The target is Morphogenetic protein.

Target sequence: MKERPILFNAEMVKAILSGRKTQTRRVIKFPFRDVNIGCELAGNELAGEITAGDYRNCPLWPGDQLWVREAFRMAKSLDLNSPSEVAELSLNAGYKNPWAPIQFEADGARTGKWTGFDTPPVVTEPGKLRPSLHMPRWASRIDMLITGVRVERLNSISEQDARAEGITDGGCLNCGESEPCGCDHPKPDATDAFAYLWQSIYGVENWFSNPWVWVIEFEHLRAGRKG

Starting minibinder sequence: QEEEEEKLKEMFKAINKDIKELYKEFFDFTPAEFKEFTLELFEYYAEQFGFDPEEFEEDAKELVKYFLSSESTKEFLEDSDGGGFLSLYLRFR

Predicted structure:
């Protein structure tokens, strides 16, 4: 089992925290070469390997764990300190593990107070916005277990899988209103909504080329499982 | 003028270092995902080096757009000191 970081934007973080998002798709870059012998593999060959339980060419395997890096702020008094320096400061202040007051940009949630002394500190303002890449492991609040991997064409996404990507509003094909609509014949289409979302994020070309994708299935782990 | 150019050089050196880490920490992902998190880095470092993020925002978008063009990404990733970003930024001005 390996533990690796992954970055998600605010909307995806919120979808994961709410339990709506249990899948993510990553385009497979071609030409793809077998990691051991170097021969070129087509997307259907990769799909066949995954269906047979052969994950050697997949960058993420079932049983691997991911920890999420997301945009964050620390207490304003720490604005001149890198996360590594903050870790040192917290340990020097007597904390058993690295720690800091953190506000997550996705939902505004806070991890608490800076309490390195017997006297509790005054609640401080959130500081500068820090990029997702700078989030250290000890500051991450989301851990995920990879439960499955598939290889599919992007446009073959099912209604159920579109919902697992985080879609909640499939609209209505009959009346055009948001889901749920009040019309006589509700007909939501989460696959169409996913196609629109994909195009808005990655561009029209990246949908209509119908690329092969890794479909990474995961579940959010509770805090006690970190061990 | 010389002080500003030195700030830009140090800024792009830091950005370039982080972009290499970003690329290394993910398996292959779409240019759009890479663009989003790369712009996050540009915004952060603009503020850190004393540039107004709002004034720098359009320049950053153009730099990232050029960086993500099909043939230039690898050249910028191999750049050890951010000189490619600096050179491109100076051409915009």
């Amino acid at each position: 089992m390996k533990e690796r970081p992954i970055l998600f934007n605010a909307e995806m973080v919120k979808a994961i925290l709410s339990g709506r998002k249990t899948q993510t798709r990553r385009v497979i870059k071609f030409p793809f070469r077998d990691v051991n012998i170097g021969c070129e593999l087509a997307g259907n060959e990769l799909a066949g390997e995954i269906t047979a339980g052969d994950y050697r060419n997949c960058p993420l395997w079932p049983g691997d764990q991911l920890w999420v890096r997301e945009a964050f702020r620390m207490a304003k008094s720490l604005d001149l300190n890198s996360p590594s320096e903050v870790a040192e400061l917290s340990l020097n202040a007597g904390y058993k593990n690295p720690w800091a007051p953190i506000q997550f940009e996705a939902d505004g949630a806070r991890t608490g107070k800076w309490t390195g002394f017997d006297t509790p500190p005054v609640v401080t303002e959130p500081g500068k916005l820090r990029p997702s890449l700078h989030m250290p492991r000890w500051a991450s609040r989301i851990d995920m277990l990879i439960t499955g991997v598939r290889v599919e064409r992007l446009n073959s996404i099912s209604e159920q899988d579109a919902r697992a990507e985080g879609i909640t509003d499939g609209g209505c094909l009959n009346c055009g209103e948001s889901e749920p609509c009040g019309c006589d014949h509700p007909k939501p289409d989460a696959t169409d909504a996913f196609a629109y979302l994909w195009q808005s994020i990655y561009g029209v070309e990246n949908w209509f080329s119908n690329p092969w994708v890794w479909v990474i299935e995961f579940e959010h782990l509770r805090a006690g499982r970190k061990g | 003028q010389e002080e500003e150019e030195e700030k830009l050089k140090e800024m792009f050196k830091a950005i370039n270092k982080d972009i290499k880490e970003l690329y290394k920490e993910f398996f292959d992902f779409t240019p759009a995902e890479f663009k989003e998190f790369t712009l996050e880095l540009f915004e952060y470092y603009a503020e850190q080096f004393g540039f107004d993020p709002e004034e720098f925002e359009e320049d950053a978008k153009e730099l990232v757009k050029y960086f993500l063009s099909s043939e230039s990404t690898k050249e910028f990733l191999e750049d050890s000191d951010g000189g490619g970003f600096l050179s491109l930024y100076l051409r915009f001005r």

All structures and binding effects described here are computed predictions, and none has been measured.

We begin with E36S/L41S, in the binder's second helix. E36 hydrogen-bonds to target N9, while L41 rests against target P131 and L133. The pair is predicted to be tolerated, with no gain, so the starting design remains the parent. S36 loses its hold and S41 only grazes P131. New packing by binder F26 and F27 may compensate.

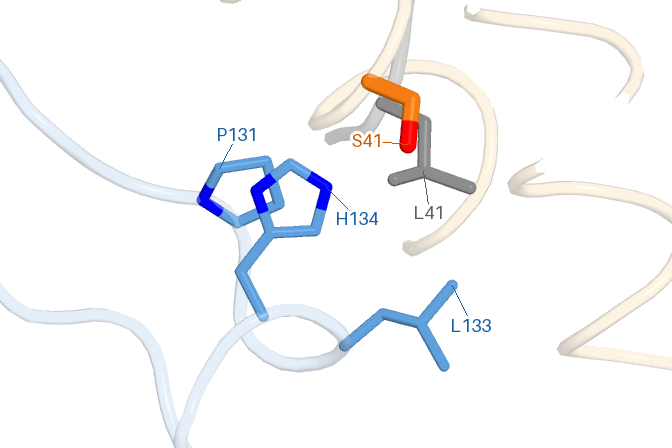
L41S near target P131, L133 and H134, with the old side chain gray, the new one orange and target residues blue. Throughout, dashed lines are the polar contacts of just the one model drawn; the description keeps to bonds found in a majority of the models.

Farther along that helix comes Y45Q/Q48D. Y45 hydrogen-bonds to target H134, and Q48 to target K128. This design ranks about level with the parent, which stays. D48 forms a salt bridge with K128, but Q45 hardly reaches H134 and binder E25 loses its bridge to target R69, so gains and losses may cancel.

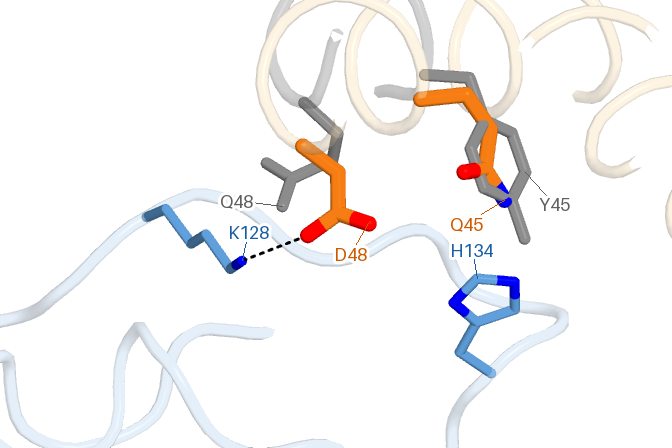
Y45Q and Q48D with target K128 and H134.

T30I/E36D changes a loop threonine lying against target V27 and the glutamate bonded to target N9. The combination is predicted to be severely damaging and is dropped. The binder cannot be placed reliably on the target, so there are no contacts to explain why.

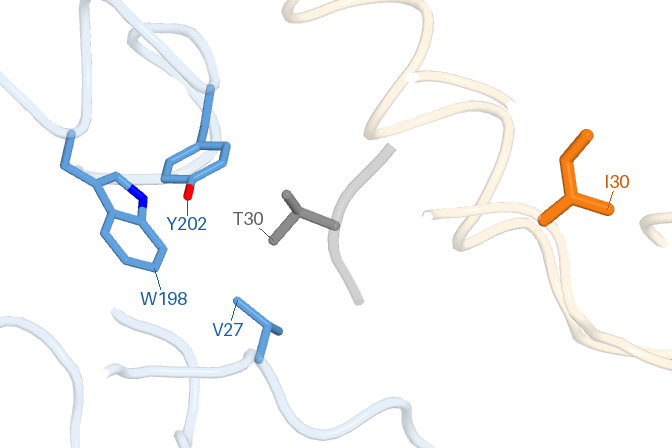
T30I overlaid on the parent's pose, near target V27, W198 and Y202.

Now consider F27D/Q48E. In the loop, F27 nestles against target R26, P59 and L60, while Q48 has its hydrogen bond to target K128. This design is predicted to bind more tightly and becomes the parent. D27 makes no lasting contact, but E48 both lies along K128 and pairs with its charge. Glutamate's longer reach may suit that lysine better than aspartate did, though neither mutation is tested alone.

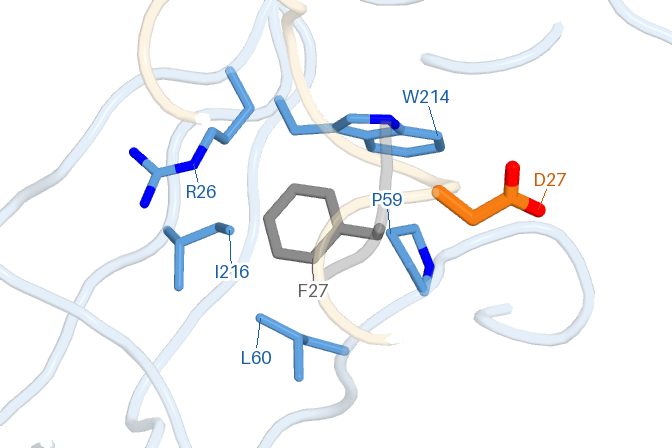
F27D with target R26, P59, L60, W214 and I216.

On this parent we try E25D/F29M. E25, in the first helix, touches target P5 and forms a salt bridge with R69; loop residue F29 now sits against target R26, L60 and I216. Predicted affinity is essentially unchanged, and neither mutation is kept. D25 just brushes target R4, and M29 target R26. A new salt bridge from binder D28 to R4 may help cover the loss.

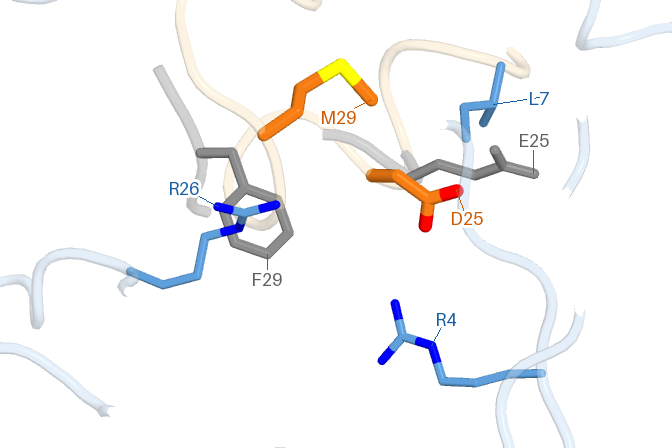
E25D and F29M near target R4, L7 and R26, with the parent overlaid on the new pose.

E21R/L41K/E48A involves both contacting helices. E21 pairs with target R69 and touches L133, L41 covers target P131 and L133, and E48 pairs with target K128. The design ranks far lower and is set aside. No dependable bound arrangement emerges. Plausibly, removing acidic partners while adding positive charge suits this basic surface poorly.

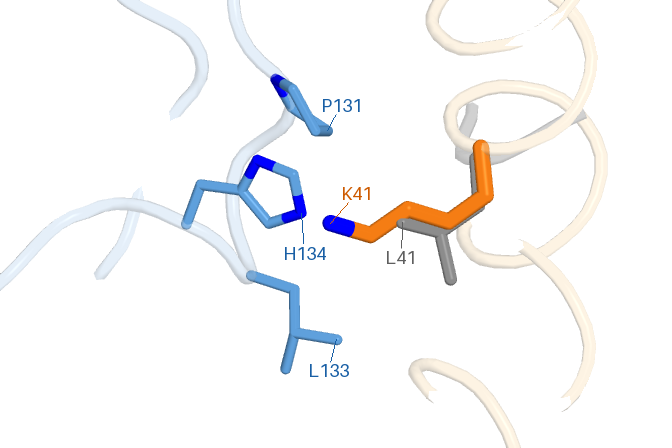
L41K overlaid on the parent's pose, beside target P131, L133 and H134.

With F29Q/F37Y, we change the loop phenylalanine on target R26, L60 and I216, and a second-helix phenylalanine on target L7, F8, N9 and S132. The mutations are predicted to be tolerated, and the parent stands. Y37 keeps most of the ring's packing and adds hydrogen bonds to the backbone of target L7, F8 and N9. That gain may be offset, since Q29 scarcely meets R26 and binder E25 lets go of target P5 and R69.

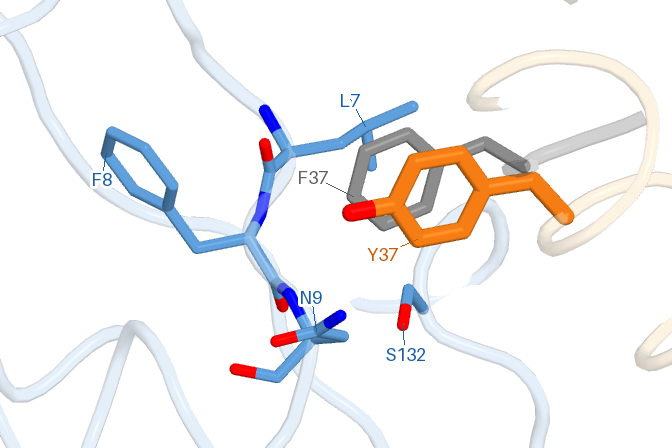
F37Y with target L7, F8, N9 and S132.

Next is A32Q/E33R/L41A, all in the second helix. A32 touches target Y202, E33 hydrogen-bonds to that tyrosine and pairs with target R26, and L41 contacts target P131 and L133. Together they are expected to reduce affinity sharply, so we keep the parent. Q32 lies against target I201 and Y202, A41 loses contact, and R33 puts a positive charge close to R26. Turning attraction into repulsion is a likely contributor.

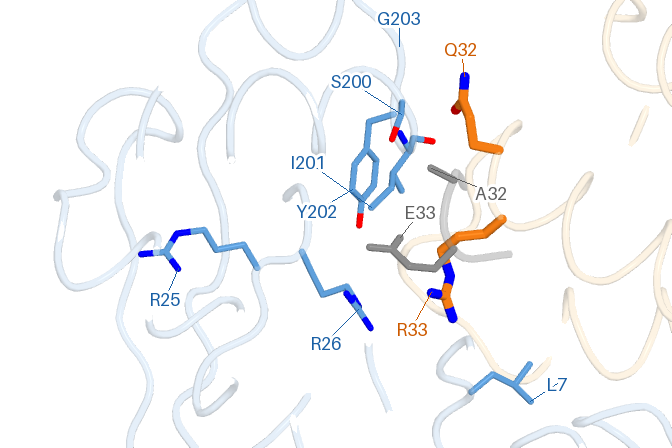
A32Q and E33R amid target residues including R26, I201 and Y202.

E21K/F29L/A32Q alters the binder's contacts with target R69 and L133, with the patch around target L60, and with target Y202, respectively. The ranking hardly moves, and the parent is retained. K21 still leans on L133, L29 skims target L7, and Q32 meets target I201. The salt bridge from binder position 21 therefore seems dispensable here.

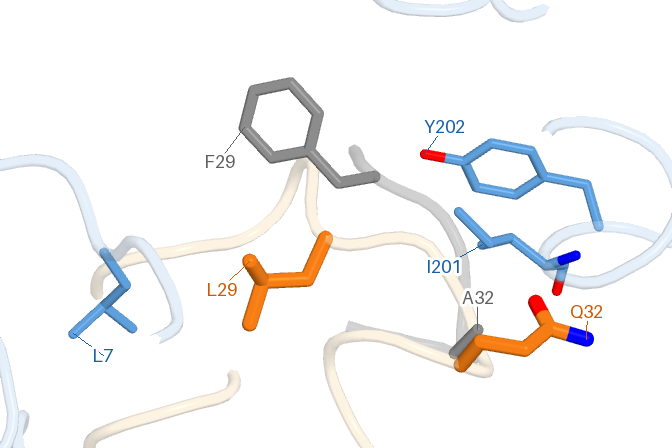
F29L and A32Q near target L7, I201 and Y202, with the parent overlaid on the new pose.

In A32V/L41N/E48Y, the outgoing residues are the alanine against target Y202, the leucine against P131 and L133, and the glutamate paired with K128. This design is predicted to bind far more weakly and is discarded. Its placement is too uncertain to read contacts from, although giving up both nonpolar packing and a salt bridge could be responsible.

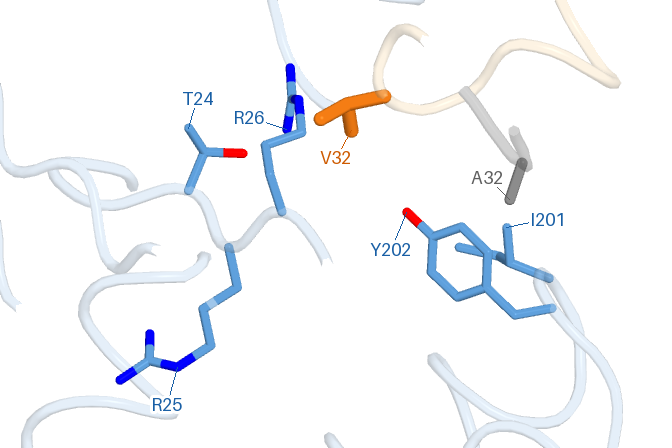
A32V overlaid on the parent's pose, near target R26, I201 and Y202.

We turn to L22W/F37H/Y44V. L22, in the first helix, touches target L133, and F37 lies over target L7, F8, N9 and S132. Y44, in the second, hydrogen-bonds to target K128 and spreads across R130, P131 and H134. The set is predicted to be highly damaging and goes no further. The binder shifts: W22 still meets L133, H37 retains only L7, and V44 touches target L129, R130 and P131 without the hydrogen bond. The large rings at binder positions 37 and 44 may help seat the helix, though tryptophan's bulk could also displace it.

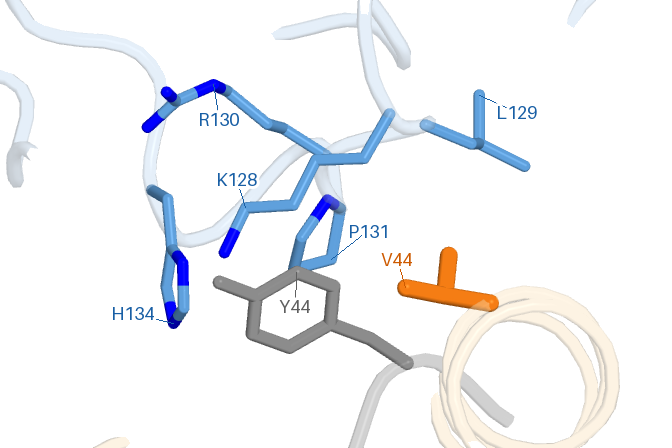
Y44V with target K128, L129, R130, P131 and H134.

L41I/Y45I replaces the leucine on target P131 and L133 and the tyrosine bonded to target H134. It ranks far below the parent, which we keep. With no trustworthy model of the complex, the cause is unclear. Earlier designs tolerated serine at binder position 41 and glutamine at 45, so isoleucine's branching near the helix backbone may matter more than the lost contacts.

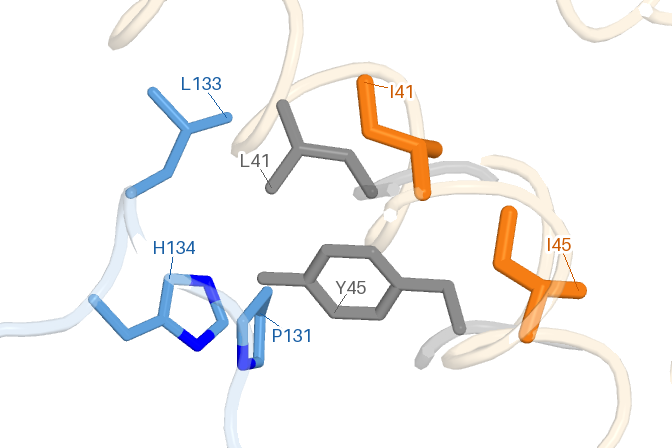
L41I and Y45I overlaid on the parent's pose, beside target P131, L133 and H134.

Then comes L22Y/D28E/E33A. L22 contacts target L133, loop residue D28 has no stable partner, and E33 engages target R26 and Y202. These mutations are expected to reduce affinity and are not carried forward. Y22 reaches target R69 as well as L133, and E28 pairs with target R4, but A33 holds nothing and binder E21 slips off L133. The additions apparently fail to repay these losses, again suggesting that E33 matters.

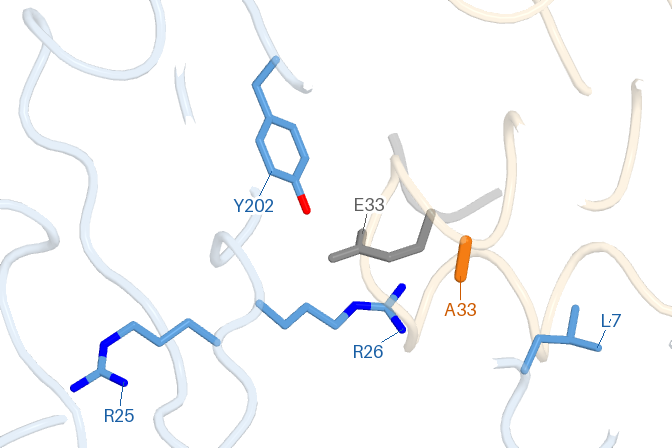
E33A with target L7, R25, R26 and Y202.

F29L/A32Q/F37Y recombines mutations we have seen, at the residues facing target L60, Y202 and the stretch from L7 to N9. It is predicted to bind about as tightly as the parent, which remains in place. Y37 hydrogen-bonds to the backbone of N9 and Q32 touches target I201, while L29 makes only glancing contact with target L7 and R26. Poorer loop packing may again balance the gains.

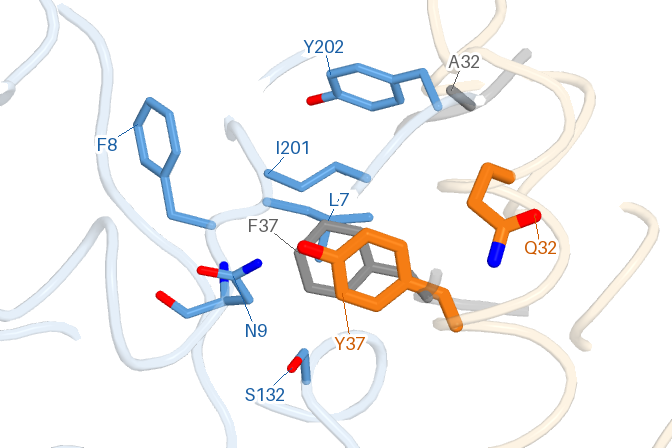
A32Q and F37Y with target L7, F8, N9, S132, I201 and Y202.

Now take D27E/T30E/F37Y. In the loop, D27 has no settled contact and T30 rests on target R26 and V27; F37 occupies its site on target L7, F8, N9 and S132. The combination is predicted to be advantageous and becomes the parent. E27 makes a backbone hydrogen bond to target K29, E30 lies along V27 and K29, and Y37 bonds to the backbone of L7, F8 and N9. Binder E25 and D28 also engage target R4, although E25 leaves target R69 and binder A32 leaves target Y202. Since F37Y brought no net gain when binder F29 was replaced, the benefit may come from the loop mutations, from having Y37 and F29 together, or from both.

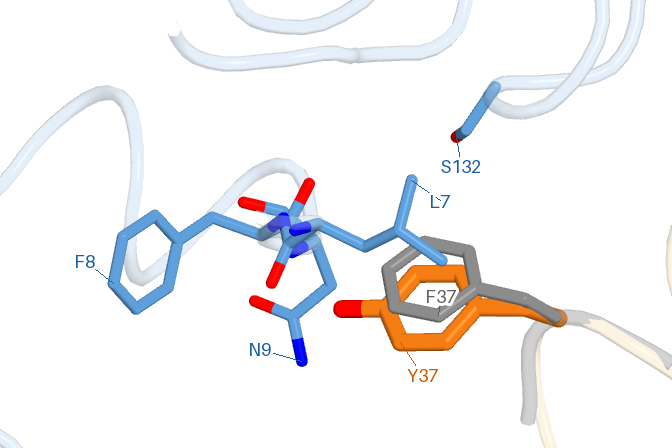
F37Y beside target L7, F8, N9 and S132.

That design is the best overall. It differs from the start by F27E/T30E/F37Y/Q48E, ranks far higher, and has a confidently predicted interface.

Final sequence: QEEEEEKLKEMFKAINKDIKELYKEFEDFEPAEFKEYTLELFEYYAEEFGFDPEEFEEDAKELVKYFLSSESTKEFLEDSDGGGFLSLYLRFR

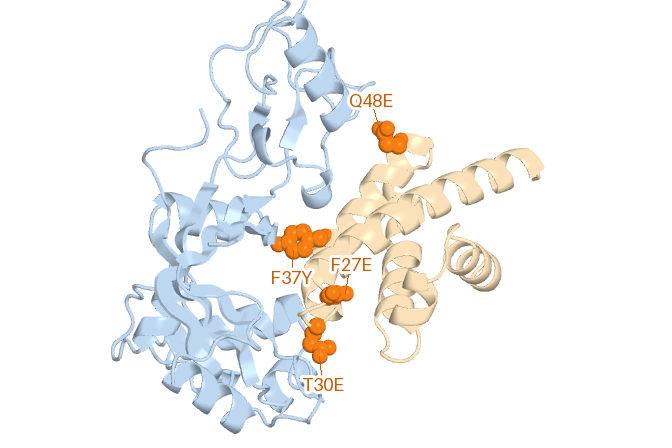
The final complex, with the target pale blue, the binder pale orange and side chains that differ from the start as orange spheres.

So what does this target want from a binder? The predictions favor acidic side chains facing its basic ones: binder E48 at target K128, D28 at target R4, and E33 near target R26 and Y202. They also favor large aromatics on the second helix, with Y37 bonding to the target backbone from L7 to N9 and Y44 covering target K128, R130, P131 and H134. Nonpolar packing comes from binder L22 and L41 around target L133, F26 along target P5 to L7, and F29 around target L60. The favored loop carries glutamates at 27 and 30, beside target K29.

Binder positions 21, 25, 29 and 32 appear more forgiving. The predictions argue against arginine or alanine at 33, against giving up the acid at 48 for alanine or tyrosine, and against shrinking the rings at 37 and 44 while enlarging 22. They also disfavor paired isoleucines at 41 and 45, and T30I with E36D. Leucine is the safest choice at 41, where only the design with serine held level. Each of these lessons rests on mutations made in combination, so the role of any single residue remains an inference.